# Refining a minibinder against formamidase

The target is formamidase, and the starting design is a 74-residue minibinder that lays its strands alongside the target's, joining them through backbone hydrogen bonds. All structures and binding effects here are model predictions, and experiments might show something different.

Target sequence: MAPLTPRLVVPIDVKKKPWEQEVPLHNRWHPDIPPVADVTQGELFRVEMVDATGGQVRDDDSADDIKSLDFAAPHYLSGPLRVVDAEGVPASPGDLLAVEICNLGPLPGDEWGYTGIFEREHGGGFLTDHFPSARKAIWYFEGIYAYSP

Starting binder: MVRVPVFRPRRRVIEVSANDEGEDVDDGVVIVVSAFPEPDGSITIMLQASFPVDDDGDDLIEAPMWLEVKVRKL

Predicted starting complex, target first:
């Protein structure tokens, strides 16, 4: 039976921080992190995700938020999603999975994105550098296009 | 005003096995799927996506996104 709408397995509220989400987000995998949901082979499901910085960047023309990024916090991932068959039997680590992306788009509500451009300056190491010459471009989504004023 | 295409309809299939990741990069999206072996003998996937600004993929548009996905064992 085909669903009328895909099951939403990882919901994201763009108004909340990554740690405030109903389904937990993680910025890495670890064996102690349990799967957040099961997905059934052949099921069409919906997965939502945060941007790469985990919502640290504002919709404005100031690059101060880019300069002050907390690099220990970003790269939140959606999942882990455990793959099962119709009887609930899990697939095994030795299996090859085909993951089909059937459709995609920006999250509704605040349909915008950003491009951050970072320039390094003398005086810091790689991991502790600030980006004093950072720049930001704001993009707005319409249809299959993004626009930057 | 600058205008770029960020979504073009096509089917995308990423093949991945445990401890590996697959990537689909095209002229409208970058999608990365990672697969992990779980202690209970199962396999999980984790997903991440962004939009490239141009064909080179040097600059990305970062935004919260949604995906509609199917997965199957080959």
């Amino acid at each position: 039976m085909a669903p009328l709408t895909p099951r939403l397995v990882v919901p994201i509220d763009v108004k909340k921080k990554p740690w405030e989400q109903e389904v937990p987000l993680h910025n890495r995998w670890h064996p102690d992190i349990p799967p957040v949901a099961d997905v059934t082979q052949g099921e069409l499901f919906r997965v939502e995700m945060v941007d790469a910085t985990g919502g640290q960047v504002r919709d404005d023309d100031s690059a101060d938020d880019i300069k002050s990024l907390d690099f220990a916090a970003p790269h939140y991932l959606s999942g882990p999603l455990r793959v099962v068959d119709a009887e609930g039997v899990p697939a095994s680590p030795g299996d090859l999975l085909a993951v089909e992306i059937c459709n995609l788009g920006p999250l509704p509500g605040d349909e915008w994105g950003y491009t951050g451009i970072f320039e390094r300056e003398h005086g810091g190491g790689f991991l502790t550098d600030h980006f004093p010459s950072a720049r930001k471009a704001i993009w707005y989504f319409e249809g299959i296009y993004a626009y930057s004023p | 005003m600058v205008r770029v295409p960020v979504f073009r309809p096509r089917r995308r299939v990423i093949e991945v096995s445990a401890n590996d990741e697959g990537e689909d990069v095209d002229d409208g999206v970058v999608i990365v799927v990672s697969a992990f072996p779980e202690p209970d003998g199962s396999i999980t996937i984790m997903l991440q996506a962004s939009f490239p600004v141009d064909d080179d993929g040097d600059d990305l548009i970062e935004a919260p996104m949604w995906l509609e996905v199917k997965v199957r064992k080959l």

The binder's N-terminal strand runs along target residues 144–148. Its second strand pairs with target residues 97–101, its fifth with 78–83, and its C-terminal strand fits between the stretches around target F45 and target C102. Hydrophobic side chains, including binder I45 and L67, pack against these partner strands.

Each step makes several substitutions in the incumbent, the best design so far, and is compared with it. Substitutions always refer to the binder, and target residues are marked as such.

## The terminal strands and the loop at position 64

After M1→G/E68→D/V69→M, the binder is predicted to hold the target more tightly than the starting design does. E68 lies against target P6 and N103, whereas the shorter D68 forms a salt bridge with target R46. M69 keeps the valine's contact with target F45 and trades target I101 for V47, while G1 gives up packing on target Y147. The new charge pair and the repacking are both plausible contributors. All three substitutions are carried forward in the new incumbent.

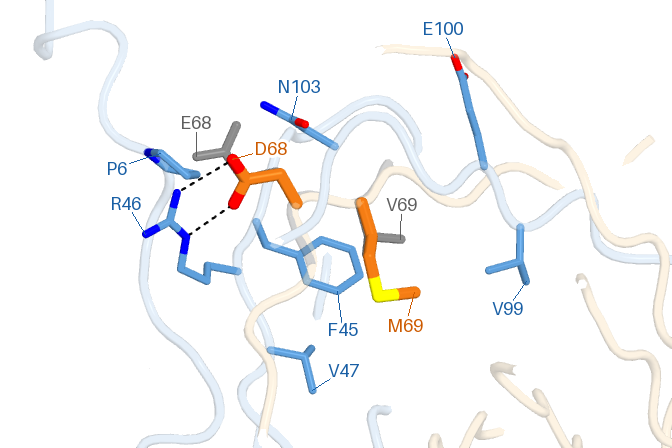
E68→D and V69→M near target F45, R46 and V47, with old side chains in gray, new ones in orange and target residues in blue. Throughout, dashed lines are the polar contacts of just the one model drawn; the text counts only contacts that most of the models share.

What V2→R/P64→N/M69→V produces is essentially unaltered predicted binding. R2 contacts target W139 and S148 just as valine does, and V69 returns to target I101. Unlike proline, N64 has a side chain that can hydrogen-bond, and it reaches target D110 and the backbone of target D51. These bonds may offset a cost of reverting position 69, or all the effects may be small. The incumbent stays.

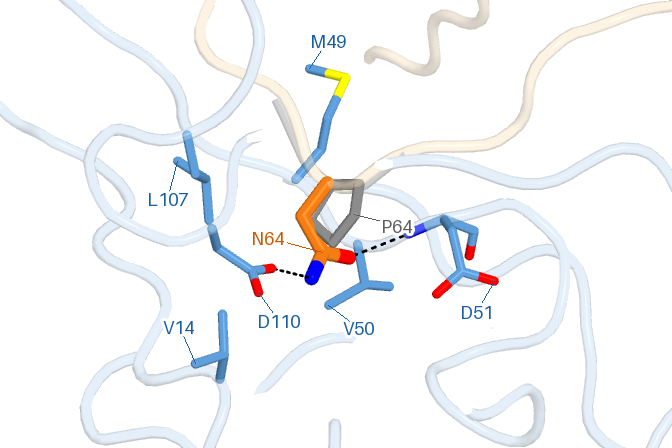
P64→N among target D51, L107 and D110.

The P5→V/V13→H/F36→I variant is judged far worse in predicted binding. P5 normally rests on target Y145, yet V5 bonds to the backbone of target V99, and position 13 moves from target A98 and E100 to W29. I36 still touches target W29, but binder V2 loses its hold on target W139 and S148. Such distant new partners suggest a rearranged pose, and the variant is dropped.

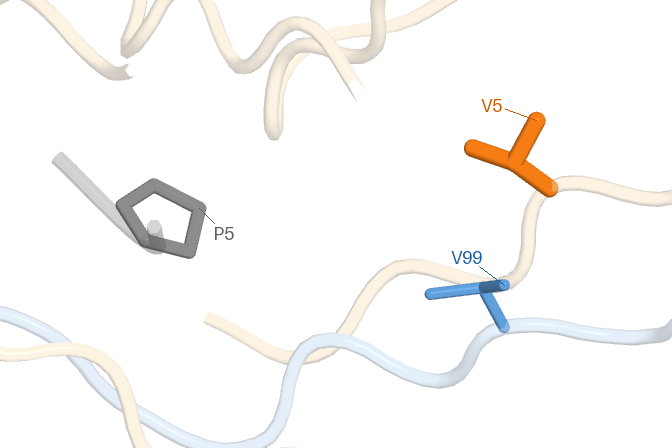
P5→V beside target V99, with the old binder laid onto the new pose.

## Around target P93 and the neighboring strands

With R8→Y/A18→H/Q48→W, the modelled grip is looser than the incumbent's. Locally, each larger side chain gains something. Y8 packs on target I144, H18 bonds to the backbone of target P93, and W48 adds a hydrogen bond and packing with target H75. Binder F7 loses target G105, P106 and F141, but it also does so in the neutral second step, so the contacts leave this decline unexplained.

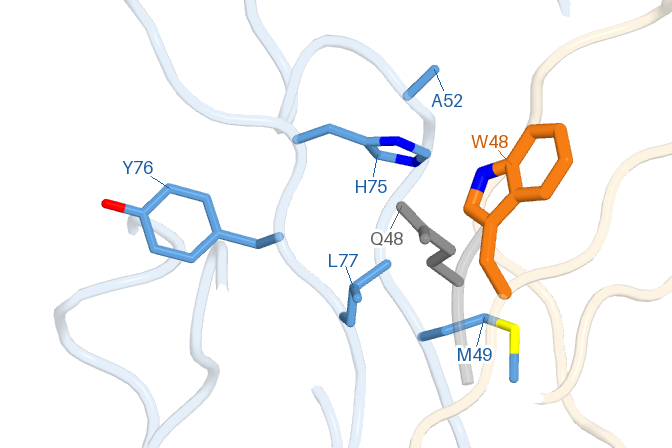
Q48→W near target H75 and L77.

V4→A/A18→L/V33→I gives weaker predicted binding. A4 keeps its backbone bond to target A146 but no longer reaches target W139. L18 only grazes target P93, where alanine packs, while I33 stays on target V99. Binder P37 and E38 also lose target P93 and W29, respectively. Lost hydrophobic cover and a disturbed edge of the interface could both contribute.

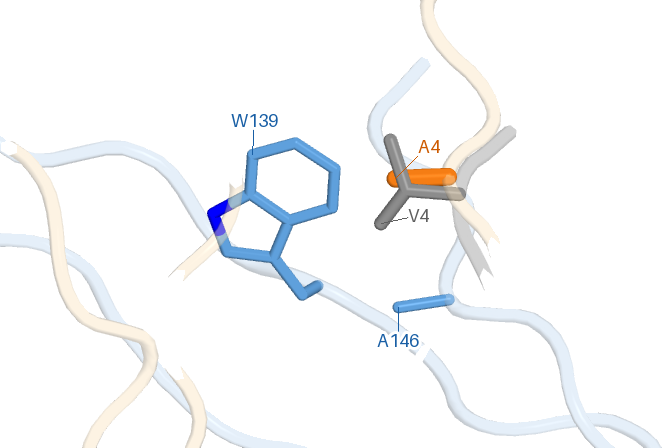
V4→A next to target W139 and A146.

Compared with the incumbent, F7→L/E15→S/K73→F is predicted to bind worse. L7 covers less than the phenylalanine ring, losing target P106 and F141, and position 15 remains peripheral. F73 finds new packing on target V83, A91 and L97 but gives up the lysine's salt bridge to target D95. The added hydrophobic contact apparently does not repay the losses.

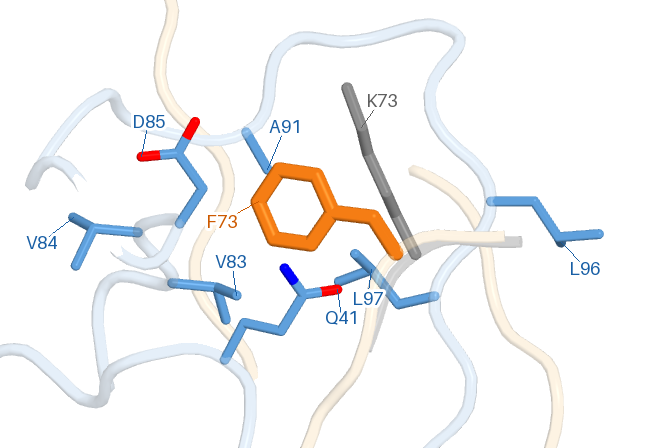
K73→F among target Q41, V83, A91 and L97.

## The hydrophobic center and its flanking strands

After R11→Y/I45→T/L67→K, the binder is expected to hold on far more loosely. Y11 replaces a salt bridge to target E100 with simple packing. The smaller, polar T45 keeps its backbone bond but loses side-chain contact with target L81 and V99. K67 lies where leucine does, against target M49 and L104, bringing a charge into a greasy site. Burying that charge is probably costly, although all three changes remove something useful.

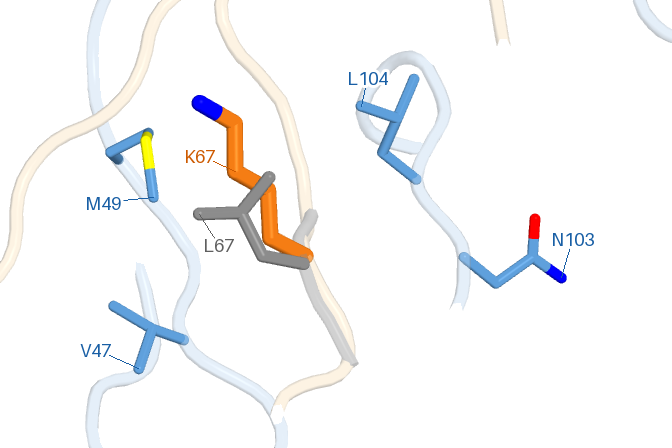
L67→K between target M49 and L104.

The predicted result of R12→L/Q48→D/V71→L is weaker binding. R12 pairs with the backbone of target I101, but L12 pairs with target V99, suggesting that the second strand has slipped. D48 stays on target L77. L71 extends beyond target V83 to F45, L97 and V99, and this extra bulk may crowd the neighboring strand more than it improves the fit.

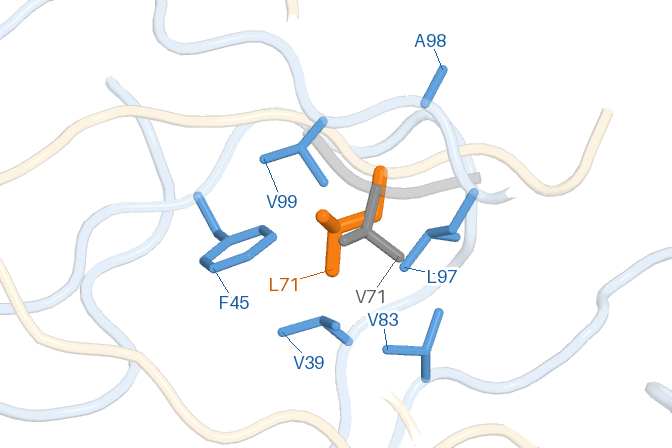
V71→L among target F45, V83, L97 and V99.

The P5→I/S17→N/P64→H variant is judged about equivalent in predicted binding. The N-terminal strand slides by one residue, so I5 takes over target W139 and A146, and binder R3 inherits the bond to target S148. N17 stays marginal, while H64 keeps target L107 and adds a bond to the backbone of target D51. Replacing contacts with similar ones may explain the tie, and the incumbent is retained.

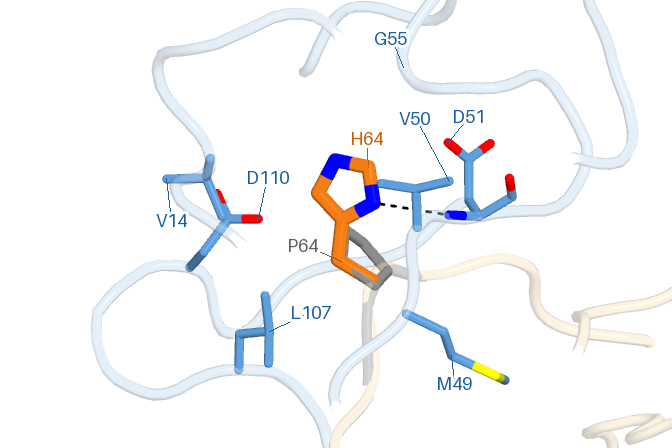
P64→H near target V50, D51 and L107.

With A18→L/F36→I/L67→A, the computed hold on the target is far looser. L18 and I36 still touch target P93 and W29, respectively, though binder P37 and E38 lose those same partners. A67 retains its backbone bond to target V47 but cannot reach target M49 or L104. Together with the lysine variant, this suggests that position 67 needs both bulk and nonpolar character, though neither step tests it alone.

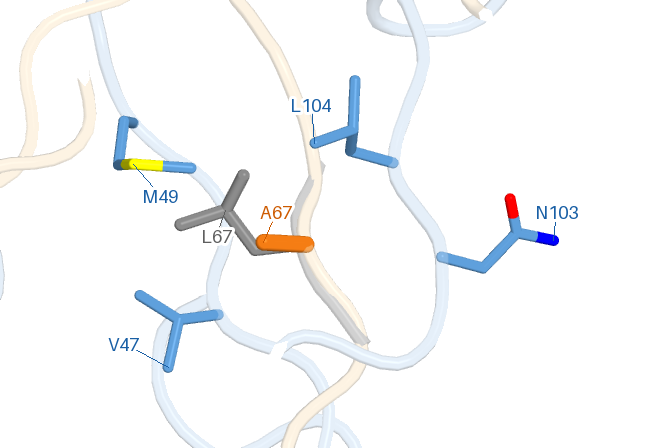
L67→A near target V47, M49 and L104.

## The fifth strand and the surrounding contacts

E38→V/G41→A/F51→W produces much weaker predicted binding. V38 loses the glutamate's hydrogen bond and packing with target W29, while position 41 stays at the fringe. In the incumbent, F51 sits among target A52, T53, L69, F71 and F118. W51 instead lies on target L104, G105, P106 and F141, largely the patch that binder F7 now vacates. The larger ring may not fit the phenylalanine's site.

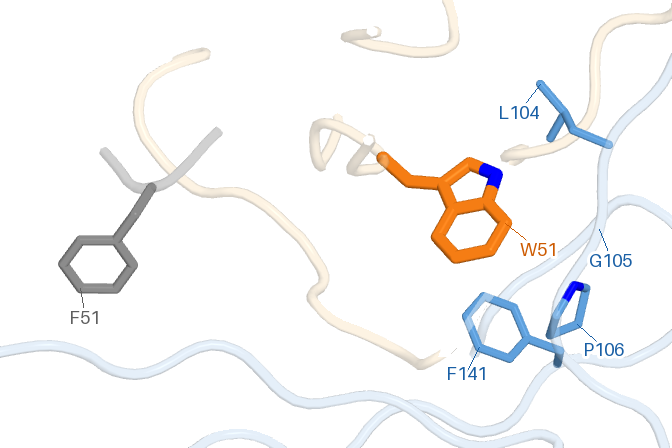
F51→W with target L104, G105, P106 and F141, the old binder laid onto the new pose.

Set against the incumbent, L47→R/Q48→S/E62→Q is predicted to be far worse. L47 packs on target V47 and M49 and pairs with the backbone of target S78, and arginine maintains none of this. S48 nearly loses target L77, whereas Q62 preserves the contacts with target Y114. The damage therefore seems to center on the fifth strand, where a charge is a poor substitute for a packed leucine.

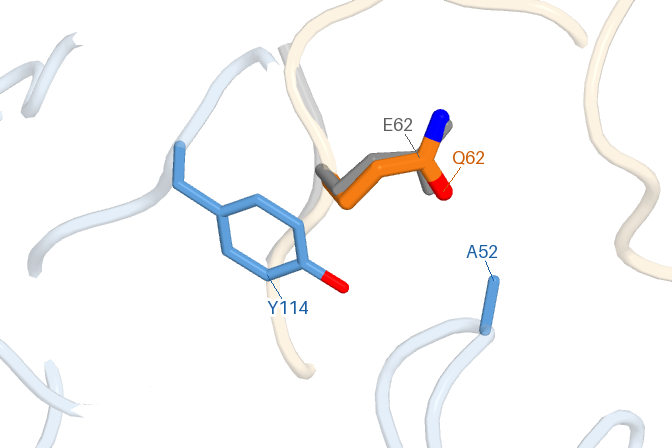
E62→Q beside target A52 and Y114.

After R12→F/V16→W/K73→M, the binder is modelled as holding on far more loosely. F12 shifts its backbone pairing from target I101 to V99, and W16 lands on target P93, losing the valine's bond to target L97. M73, like F73 earlier, exchanges the target D95 salt bridge for packing near target V83 and A91. A displaced second strand and the missing charge pair are both likely costs.

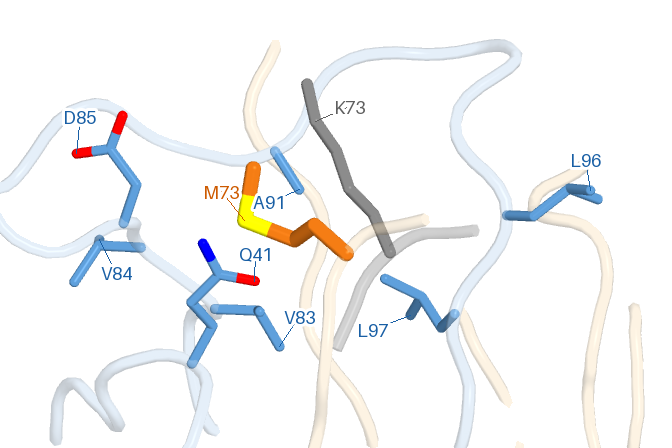
K73→M near target Q41, V83, D85 and A91.

What P9→Q/D40→L/S50→A yields is weaker predicted binding. Q9 gains a hydrogen bond to target N103 where proline has no stable contact, and A50 gives up only a faint touch on target A52. L40 loses the aspartate's salt bridge with target R82 and finds no replacement. That loss, along with binder E38 leaving target W29, may outweigh the new bond.

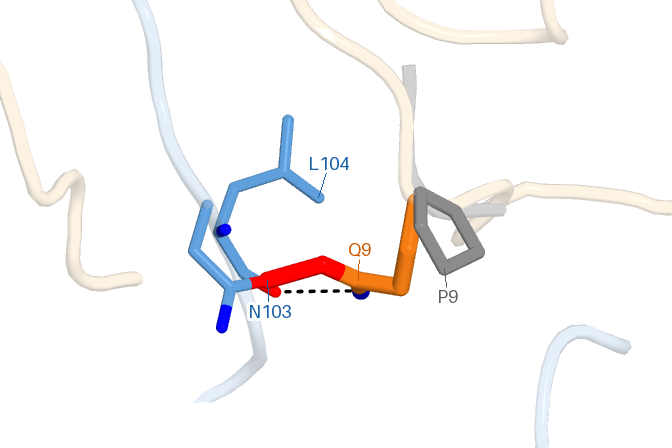
P9→Q near target N103 and L104.

## The target W29, L77 and D110 surfaces

The R3→M/S42→Y/M46→E variant is judged worse in predicted binding. M3 keeps target Y145 and Y147, and Y42 adds target P35 to the serine's contacts. E46 bonds to target H26 but puts a carboxylate on the largely nonpolar surface that methionine covers, formed by target W29, L77, G79 and P80. Shedding water there may be expensive, and binder D40 also loses its salt bridge to target R82.

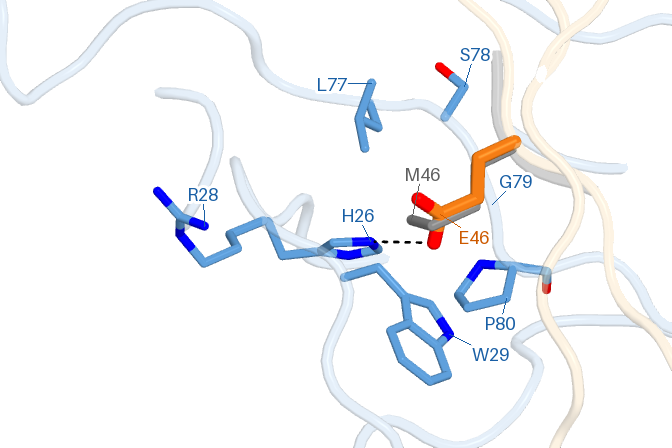
M46→E among target H26, W29, L77 and P80.

With R12→Y/S50→A/P64→N, the binder is expected to hold about as tightly as the incumbent. Y12 preserves the pairing with target I101, so a large ring here need not displace the strand. A50 remains marginal, and N64 again bonds to target D51 and D110. Those bonds bring no net gain in this combination, and the incumbent stands.

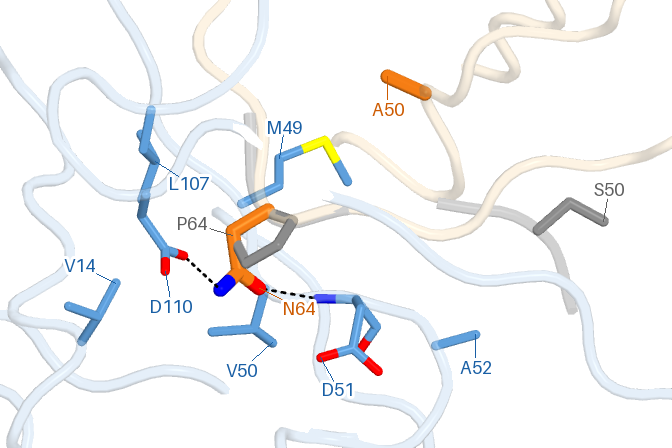
P64→N and S50→A near target A52, D51, L107 and D110.

V2→R/M46→S/P64→N produces tighter predicted binding. R2 keeps the valine's contacts with target W139 and S148, and N64 makes its two hydrogen bonds. S46 touches only target L77, giving up the methionine's broader packing, so contacts alone do not explain the gain. The neutral second step also contains R2 and N64, which points to S46, the retained M69 or their combination. This variant becomes the incumbent.

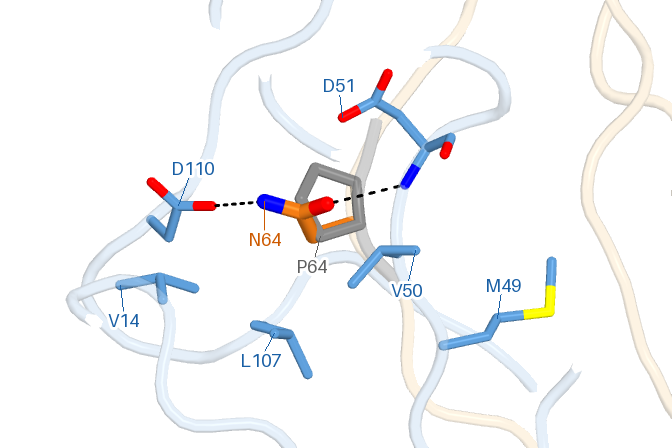
P64→N with target D51, L107 and D110.

## What the target wants

The best design carries M1→G/V2→R/M46→S/P64→N/E68→D/V69→M. It is predicted to bind far better than the starting design, with a confidently modelled interface.

Final binder: GRRVPVFRPRRRVIEVSANDEGEDVDDGVVIVVSAFPEPDGSITISLQASFPVDDDGDDLIEANMWLDMKVRKL

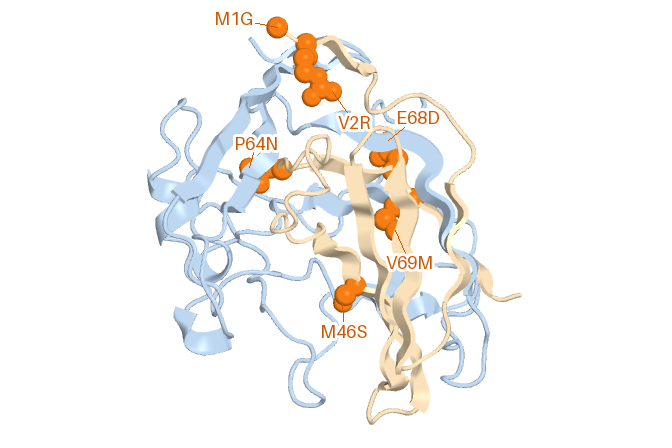
The whole final complex, with the target in pale blue, the binder in pale orange and side chains that differ from the start as orange spheres.

Because substitutions come in groups, preferences at single positions are inferences. The predictions favor keeping the strand pairing intact, especially binder residues 12–16, 43–47 and 65–74, and supporting it with well-fitted hydrophobic side chains. These include L67 against target M49 and L104, I45 against target V99, L47 against target V47 and M69 against target F45 and V47. Valine at binder position 4 covers target W139, and phenylalanines at 7, 36 and 51 suit their separate patches.

Around this core, the predictions favor polar groups with specific partners: binder D68 with target R46, D40 with target R82, K73 with target D95 and E38 with target W29. Asparagine at binder position 64 satisfies target D51 and D110, though it does not guarantee a gain, and a small neutral serine is accommodated at 46.

The predictions disfavor variants that put charges at binder positions 46, 47 or 67, shrink L67, add bulk at 16, 18, 51 or 71, or trade salt bridges for hydrophobic side chains. Extra local contacts count for little in these models when the surrounding strands and charge pairs are disturbed.